# A nanobody against a DRBM domain-containing protein from Eubacteriales

Target sequence: MEARKAACKLAYEYIEKNHLYLTISDEIEEPSKEMAINQLEMLARRGYFAIPEYKYLKRHNENGNPVWEVHCYINEAPCSFYKIASSKKEAKKAVAYKMLQYVLENWN

Starting nanobody, numbered sequentially along the chain: QVQLVESGGGLVQVGGSLRLSCVVSGSVPIILLMGWYRQAPGKRREMVADIGGDGTKDYAGSVKGRFTISRDNAKKTSYLQMNNVKPEDTGVYYCRLVSKEDYWGQGTQVTVSS

Folding the sequences together gives this model.
């Protein structure tokens, strides 16, 4: 027990000291709504999950005005998200940011 | 091949309760959202409630506090519990499923009478 604990601790300290760890949270310095689409794609290309998929649907809000409903899902994720905004791009950024927050908190 | 089957509609007294069910038959690769819409004669189809892939629920302002949406993933079923119904709740209620495709049920009539 003591020898195994000591060996594990030394390996962990070596990994941290030499920046040899690769966790999903280490890949993103500053998560942001503006960059979330690109940040999710980068994480996927580095092998954490498949390329995120988006589904775009037109809706109308309570006032009858057109809005965009955009879903984001990742094959390996147990849940998906959607957001609504007046433009497709803003809805996509919002839902990508929601997914990014989810994967950074839960993917480890 | 994918079908949405609504049930539970009918006649209900003002202030009463009704529970709608929607069962997804067939295979879908993913369920992104299940929801309920309604349409009264001469009006647009409007969102009533939905539940997203993360379990987040959303309601139209006119039904908030009176209606509750829920989902049973094992049965691939959504439920709309309608409490304290009002005459303006009368209409055809449609189940919605968002997957790779966007699916709608045939609709079930709800009639609120005095």
């Amino acid at each position: 027990m003591e020898a195994r604990k000591a060996a594990c601790k030394l390996a962990y300290e070596y990994i941290e000291k030499n920046h040899l760890y690769l966790t999903i949270s280490d890949e993103i310095e500053e998560p942001s709504k503006e960059m979330a689409i690109n940040q999710l794609e980068m994480l996927a290309r580095r092998g954490y999950f498949a390329i995120p998929e988006y589904k775009y649907l037109k809706r109308h809000n309570e006032n009858g005005n057109p809005v965009w409903e955009v879903h984001c899902y990742i094959n390996e994720a147990p849940c998906s998200f959607y957001k609504i905004a007046s433009s497709k791009k803003e809805a996509k950024k919002a839902v990508a940011y929601k997914m990014l927050q989810y994967v950074l908190e839960n993917w480890n | 091949q994918v079908q949405l089957v609504e049930s539970g509609g009918g006649l209900v007294q003002v202030g009463g309760s009704l529970r709608l069910s929607c069962v997804v038959s067939g295979s879908v690769p993913i369920i992104l959202l299940m929801g309920w819409y309604r349409q009264a004669p001469g009006k647009r189809r409007e969102m009533v409630a939905d539940i997203g892939g993360d379990g987040t629920k959303d309601y139209a302002g006119s039904v908030k506090g009176r209606f509750t949406i829920s989902r049973d993933n094992a049965k691939k079923t959504s439920y709309l519990q309608m409490n304290n119904v009002k005459p303006e709740d009368t209409g055809v209620y449609y189940c919605r499923l968002v997957s790779k495709e966007d699916y709608w049920g045939q609709g079930t009539q709800v009639t609120v009478s005095s």

All structures and effects on binding described here were computed, and none was measured.

## The CDR loops along the target's strands

Compared with the starting design, the mutant carrying L32F+V98I+D102V showed a large predicted loss of affinity. Binder L32 had packed against target K55, H71 and Y73, and V98 against K55, L57 and H71, while D102 only grazed K55 and L57. The mutant could not be placed reliably. Larger side chains may have crowded the strands, but no edit was isolated.

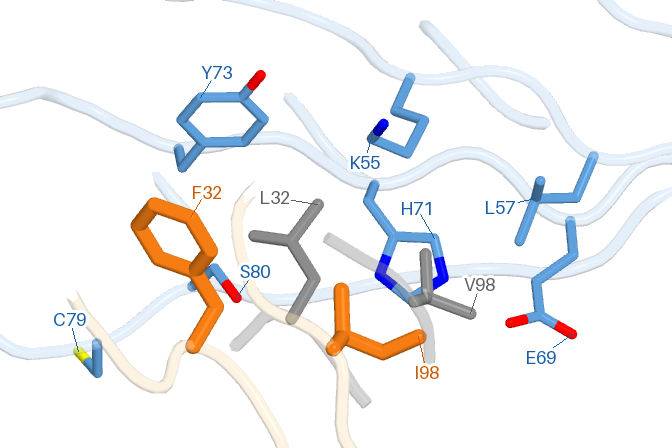
L32F and V98I near target K55, H71 and Y73, with old side chains gray, new ones orange and target residues blue. Each close-up shows one of several predicted models, with close polar atoms joined by dashes; a bond that most other predictions lack is treated as absent in the text.

When I30F+G53P+D54Q was introduced into the starting design, predicted binding declined sharply. Binder I30 had rested on target Y73, G53 lay beside C79 and S80, and D54 packed on F81 while sharing a backbone hydrogen bond with S80. No dependable binding mode remained, perhaps because proline distorted that stretch of CDR2.

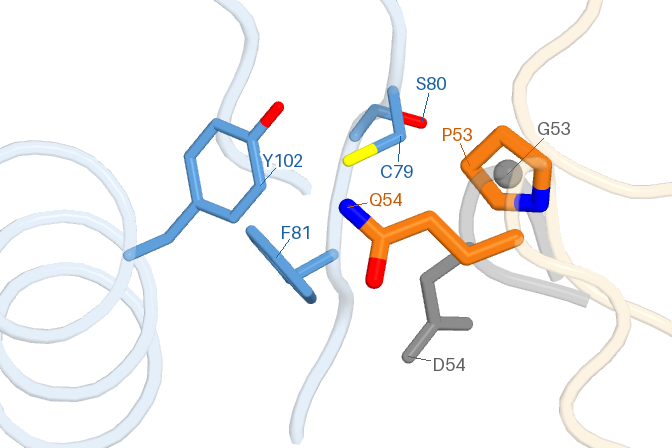
G53P and D54Q overlaid on the earlier pose, near target C79, S80 and F81.

Introduced alone, E101Q gave a lower predicted affinity, and the starting design was kept. Binder E101 had only brushed target K55, yet the mutant's placement became uncertain. Its negative charge may have offered a longer-range attraction to that lysine.

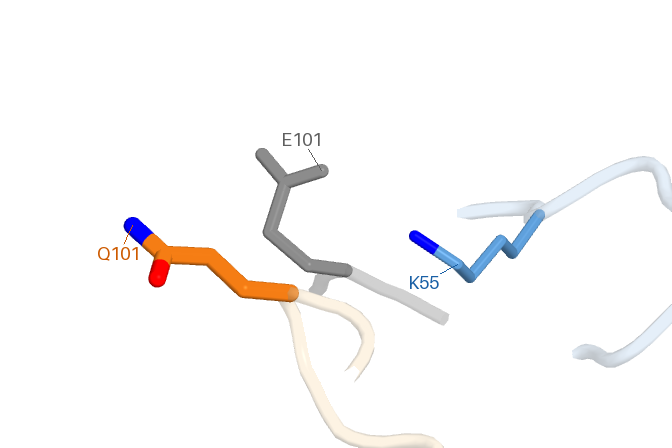
E101Q beside target K55.

## Around target H71, Y73 and Y82

Relative to the starting design, the D58V mutant showed a predicted gain in affinity and became the best design so far. In CDR2, aspartate and valine alike only skimmed target Y82, so the contacts did not explain the gain.

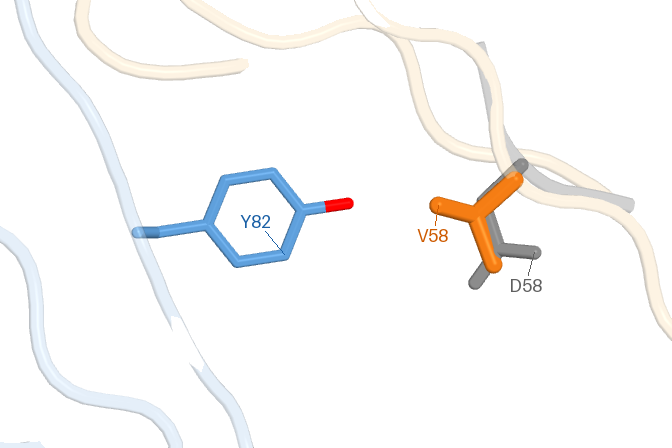
D58V beside target Y82.

When L32E+G53H+S99K was added to the D58V design, modelled binding fell steeply. Binder L32 had lain against target H71 and Y73, with G53 at the edge of C79 and S80 and S99 just reaching K55. The mutant found no reliable pose. Burying a carboxylate against the rings, crowding S80 or bringing lysine near lysine could each have contributed.

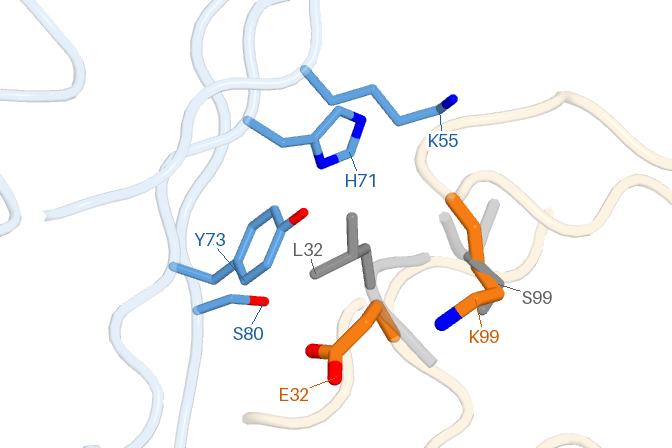
L32E and S99K overlaid on the earlier pose, near target K55, H71 and Y73.

Introduced into the best design so far, L32W+L33W gave a much weaker predicted affinity. The binder's leucines had flanked target H71, with L32 also meeting Y73 and L33 meeting Y82. The tryptophan mutant had no convincing placement, suggesting too little room for both large rings.

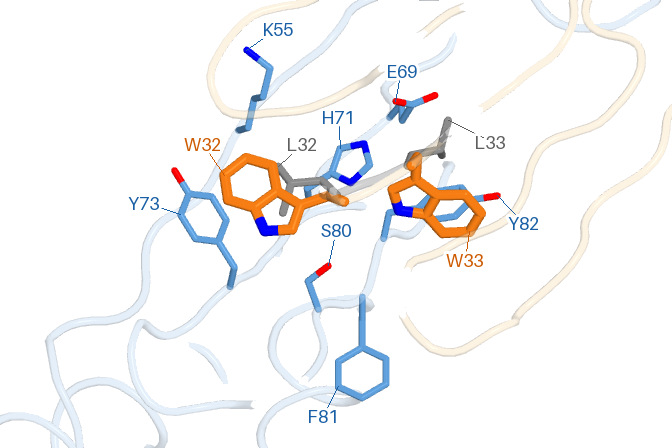
L32W and L33W overlaid on the earlier pose, near target H71, Y73 and Y82.

## The backbone pairing at target S80

Against the best design so far, the G53N+R96K+E101Y mutant showed a large predicted drop in affinity. Binder R96 had formed a salt bridge with target E69 despite lying near the positive R59, while G53 and E101 made only glancing contacts. The complex could no longer be modelled with confidence. Lysine kept the charge but lacked arginine's broad hydrogen-bonding group, though any of the edits could have been responsible.

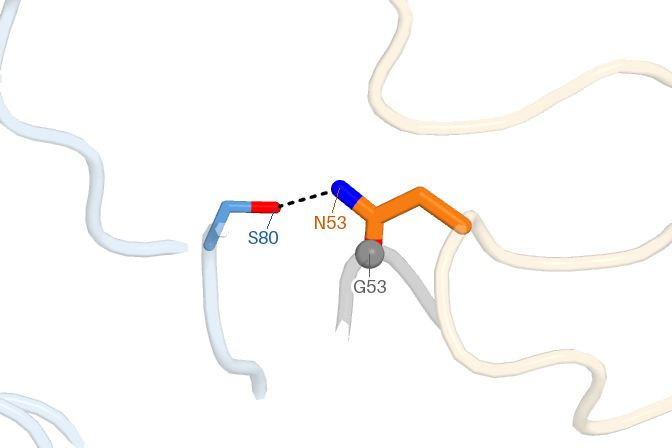
G53N beside target S80.

With G53D+E101S in the best design so far, predicted binding declined greatly, and no trustworthy pose emerged. The binder gained a side chain beside target C79 and S80 and lost a negative charge near K55. The position may need glycine's small size, but removing the charge at 101 had already been costly alone.

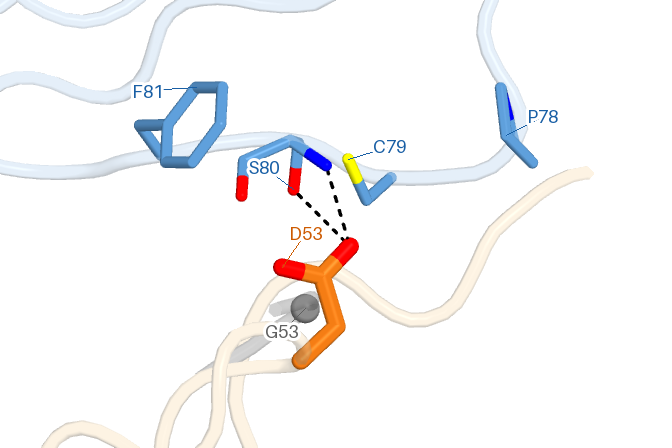
G53D near target P78, C79, S80 and F81.

Placed in the best design so far, P29S gave a greatly reduced predicted affinity. Neither proline nor serine held a steady contact with the target. However, target S80 lost its backbone hydrogen bond to binder D54 and bonded to the backbone of L32 instead. Proline probably shaped CDR1 and so helped position the binder.

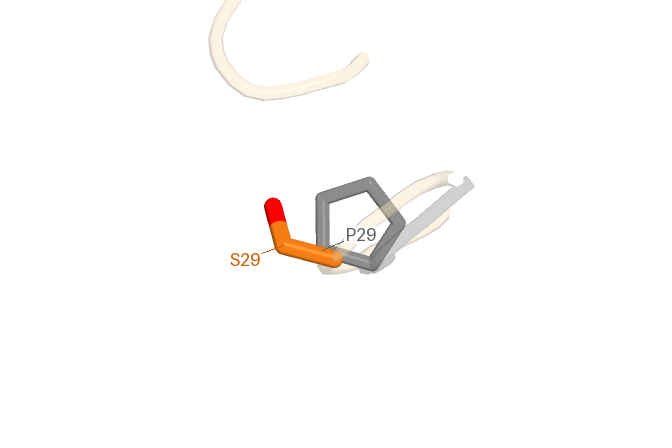
P29S, with no target residue close enough to be drawn.

## The charged residues and neighbouring tyrosines

Compared with the best design so far, the D50E+K100R mutant showed a large predicted gain in affinity and was carried forward. In the D58V design, binder D50 had merely sat near the like-charged target E69. E50 stayed near E69 but also made a salt bridge with R59 and a hydrogen bond to Y82, contacts that D50 had held in the starting design.

Binder R100 kept the lysine's salt bridge with target E53 and backbone hydrogen bond to K55, and hydrogen-bonded to Y73 where lysine had packed. Binder G53 also gained a backbone hydrogen bond with target S80. This mutant could not separate the contributions of its edits.

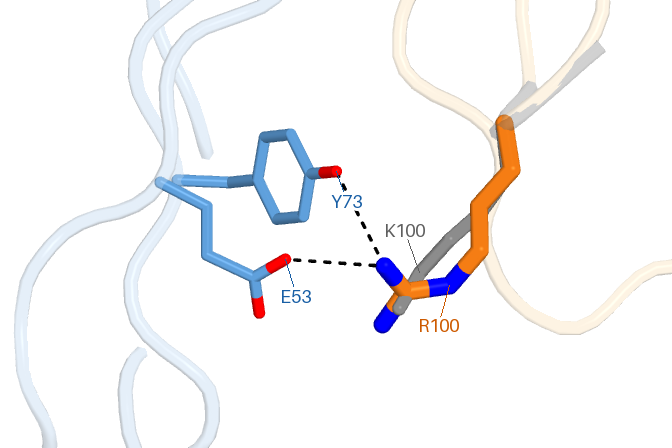
K100R near target E53 and Y73.

When L33R+D102E was introduced into this new best design, predicted binding worsened severely. Binder R33 still packed on target Y82 and formed a salt bridge with E69, but gave up leucine's contact with H71 and came close to the positive R59. E102 retained the packing on target L57 and added a salt bridge with K55. Meanwhile binder E50 lost its bond to Y82, and G53 its bond to S80. The arginine may have disturbed more than the new salt bridges repaid.

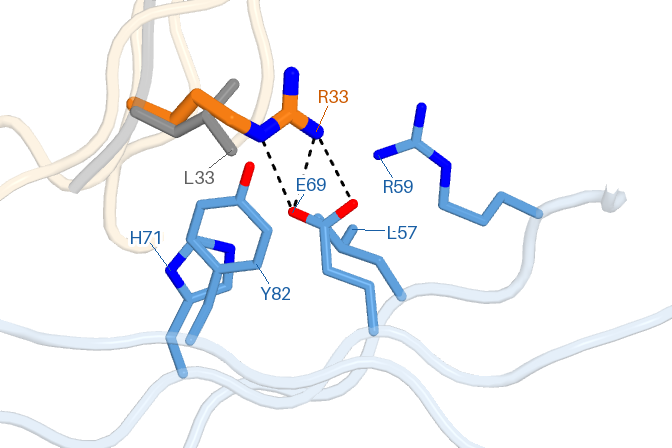
L33R among target L57, R59, E69, H71 and Y82.

Introduced into the best design so far, the reversion V58D lowered predicted affinity. Either side chain again only grazed target Y82. Binder D54 gained packing on target C79, but G53 lost its backbone bond to S80. Valine was thus favored in both backgrounds, possibly through an indirect effect on CDR2.

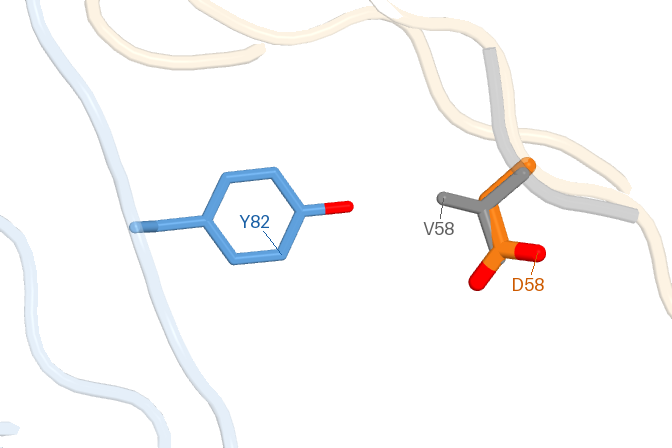
V58D beside target Y82.

Relative to the best design so far, the I30V+L33F+E50N mutant showed a heavy predicted loss of affinity, with no reliable placement. The edits shortened the binder's side chain on target Y73, enlarged the one against H71 and Y82, and removed the charge paired with R59. Each was a plausible cause.

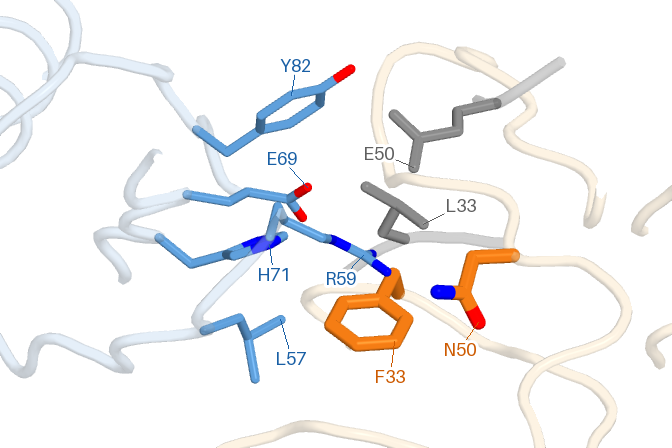
L33F and E50N near target R59, E69, H71 and Y82.

When T56S+R100K+D102E was introduced, predicted binding improved, and this mutant became the best design so far. Binder position 56 had no steady target contact before or after, and E102 packed on target L57 as D102 had. K100 kept the bonds to target E53 and K55 and returned to packing on Y73, so arginine was dispensable. Binder R44 and D54 gained packing on target G64 and C79, respectively, while V98 lost contact with K55. No single edit could be credited.

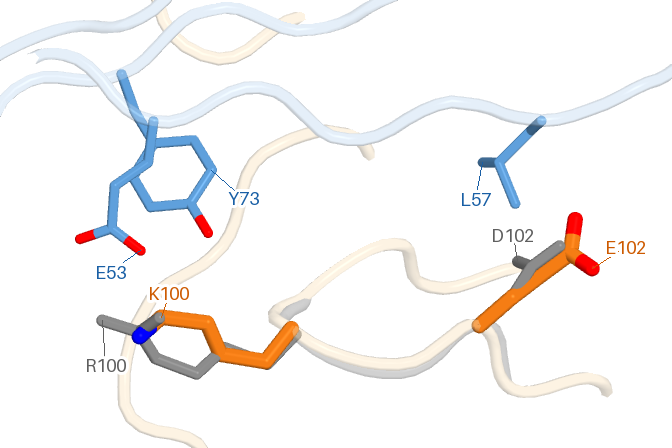
R100K and D102E near target E53, L57 and Y73.

Introduced into that design, E50D gave a far lower predicted affinity and was not kept. Binder D50 retained the salt bridge with target R59 and stayed near E69, but lost the hydrogen bond to Y82. The binder's G53 and R44 also lost their contacts with target S80 and G64, although the G61 backbone gained a hydrogen bond to target E62. Since aspartate had reached both R59 and Y82 in the starting design, glutamate's extra length probably made that arrangement easier to hold.

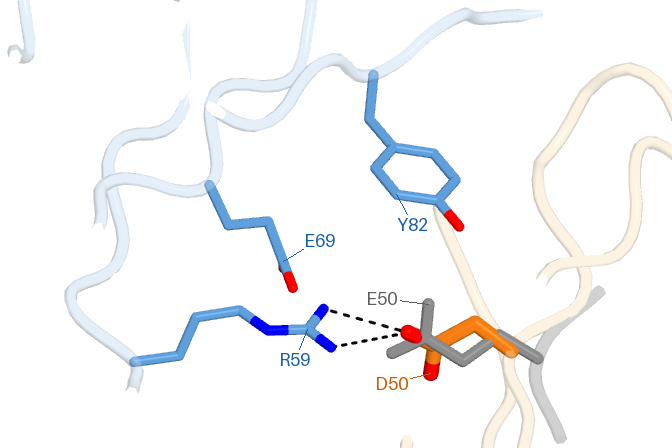
E50D near target R59, E69 and Y82.

Compared with the best design so far, the G52D+V58H+R96Y mutant showed a large predicted loss of affinity, and its pose was unresolved. Binder G52 and V58 had lain at the fringe of target Y82, where larger polar groups may have fitted poorly. Tyrosine at 96 also could not replace arginine's salt bridge with target E69.

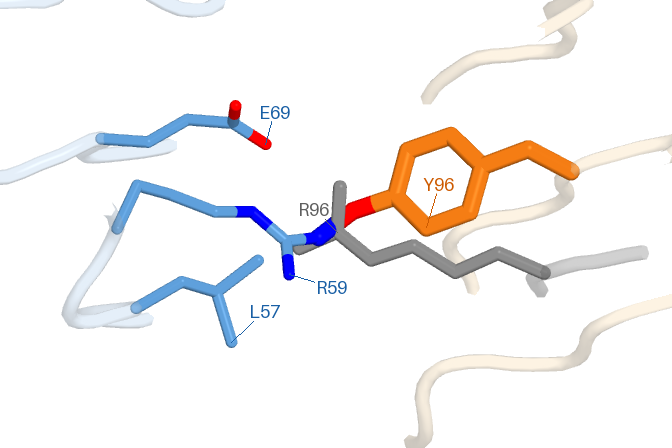
R96Y near target L57, R59 and E69.

## What the target wants from a binder

The best design overall carried D50E+T56S+D58V+D102E, with a confidently modelled interface and a predicted affinity far above that of the start.

Final sequence: QVQLVESGGGLVQVGGSLRLSCVVSGSVPIILLMGWYRQAPGKRREMVAEIGGDGSKVYAGSVKGRFTISRDNAKKTSYLQMNNVKPEDTGVYYCRLVSKEEYWGQGTQVTVSS

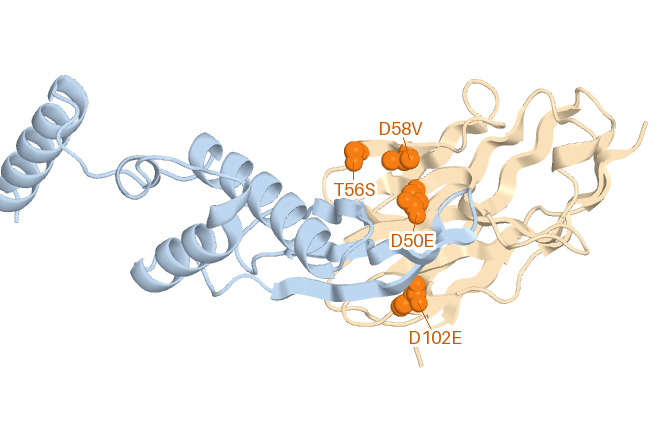
The final complex, with the target pale blue, the binder pale orange and side chains differing from the start as orange spheres.

The predictions favored medium-sized aliphatic side chains at binder I30, L32, L33 and V98, covering target L57, H71, Y73 and Y82. Around them, they favored complementary charges: binder E50 for target R59 and Y82, R96 for E69, and lysine or arginine at 100 for E53. Binder G53 and D54 paired with the backbone of target S80. P29, V58 and E101 mattered despite little direct contact, whereas S56 and E102 were never tested alone.

The predictions argued against shortening binder E50, replacing P29, neutralizing E101 or restoring D58. Mutants with aromatic or charged residues at 32 or 33, any side chain at 53, or a replacement for R96 also fared poorly, though always with other edits present.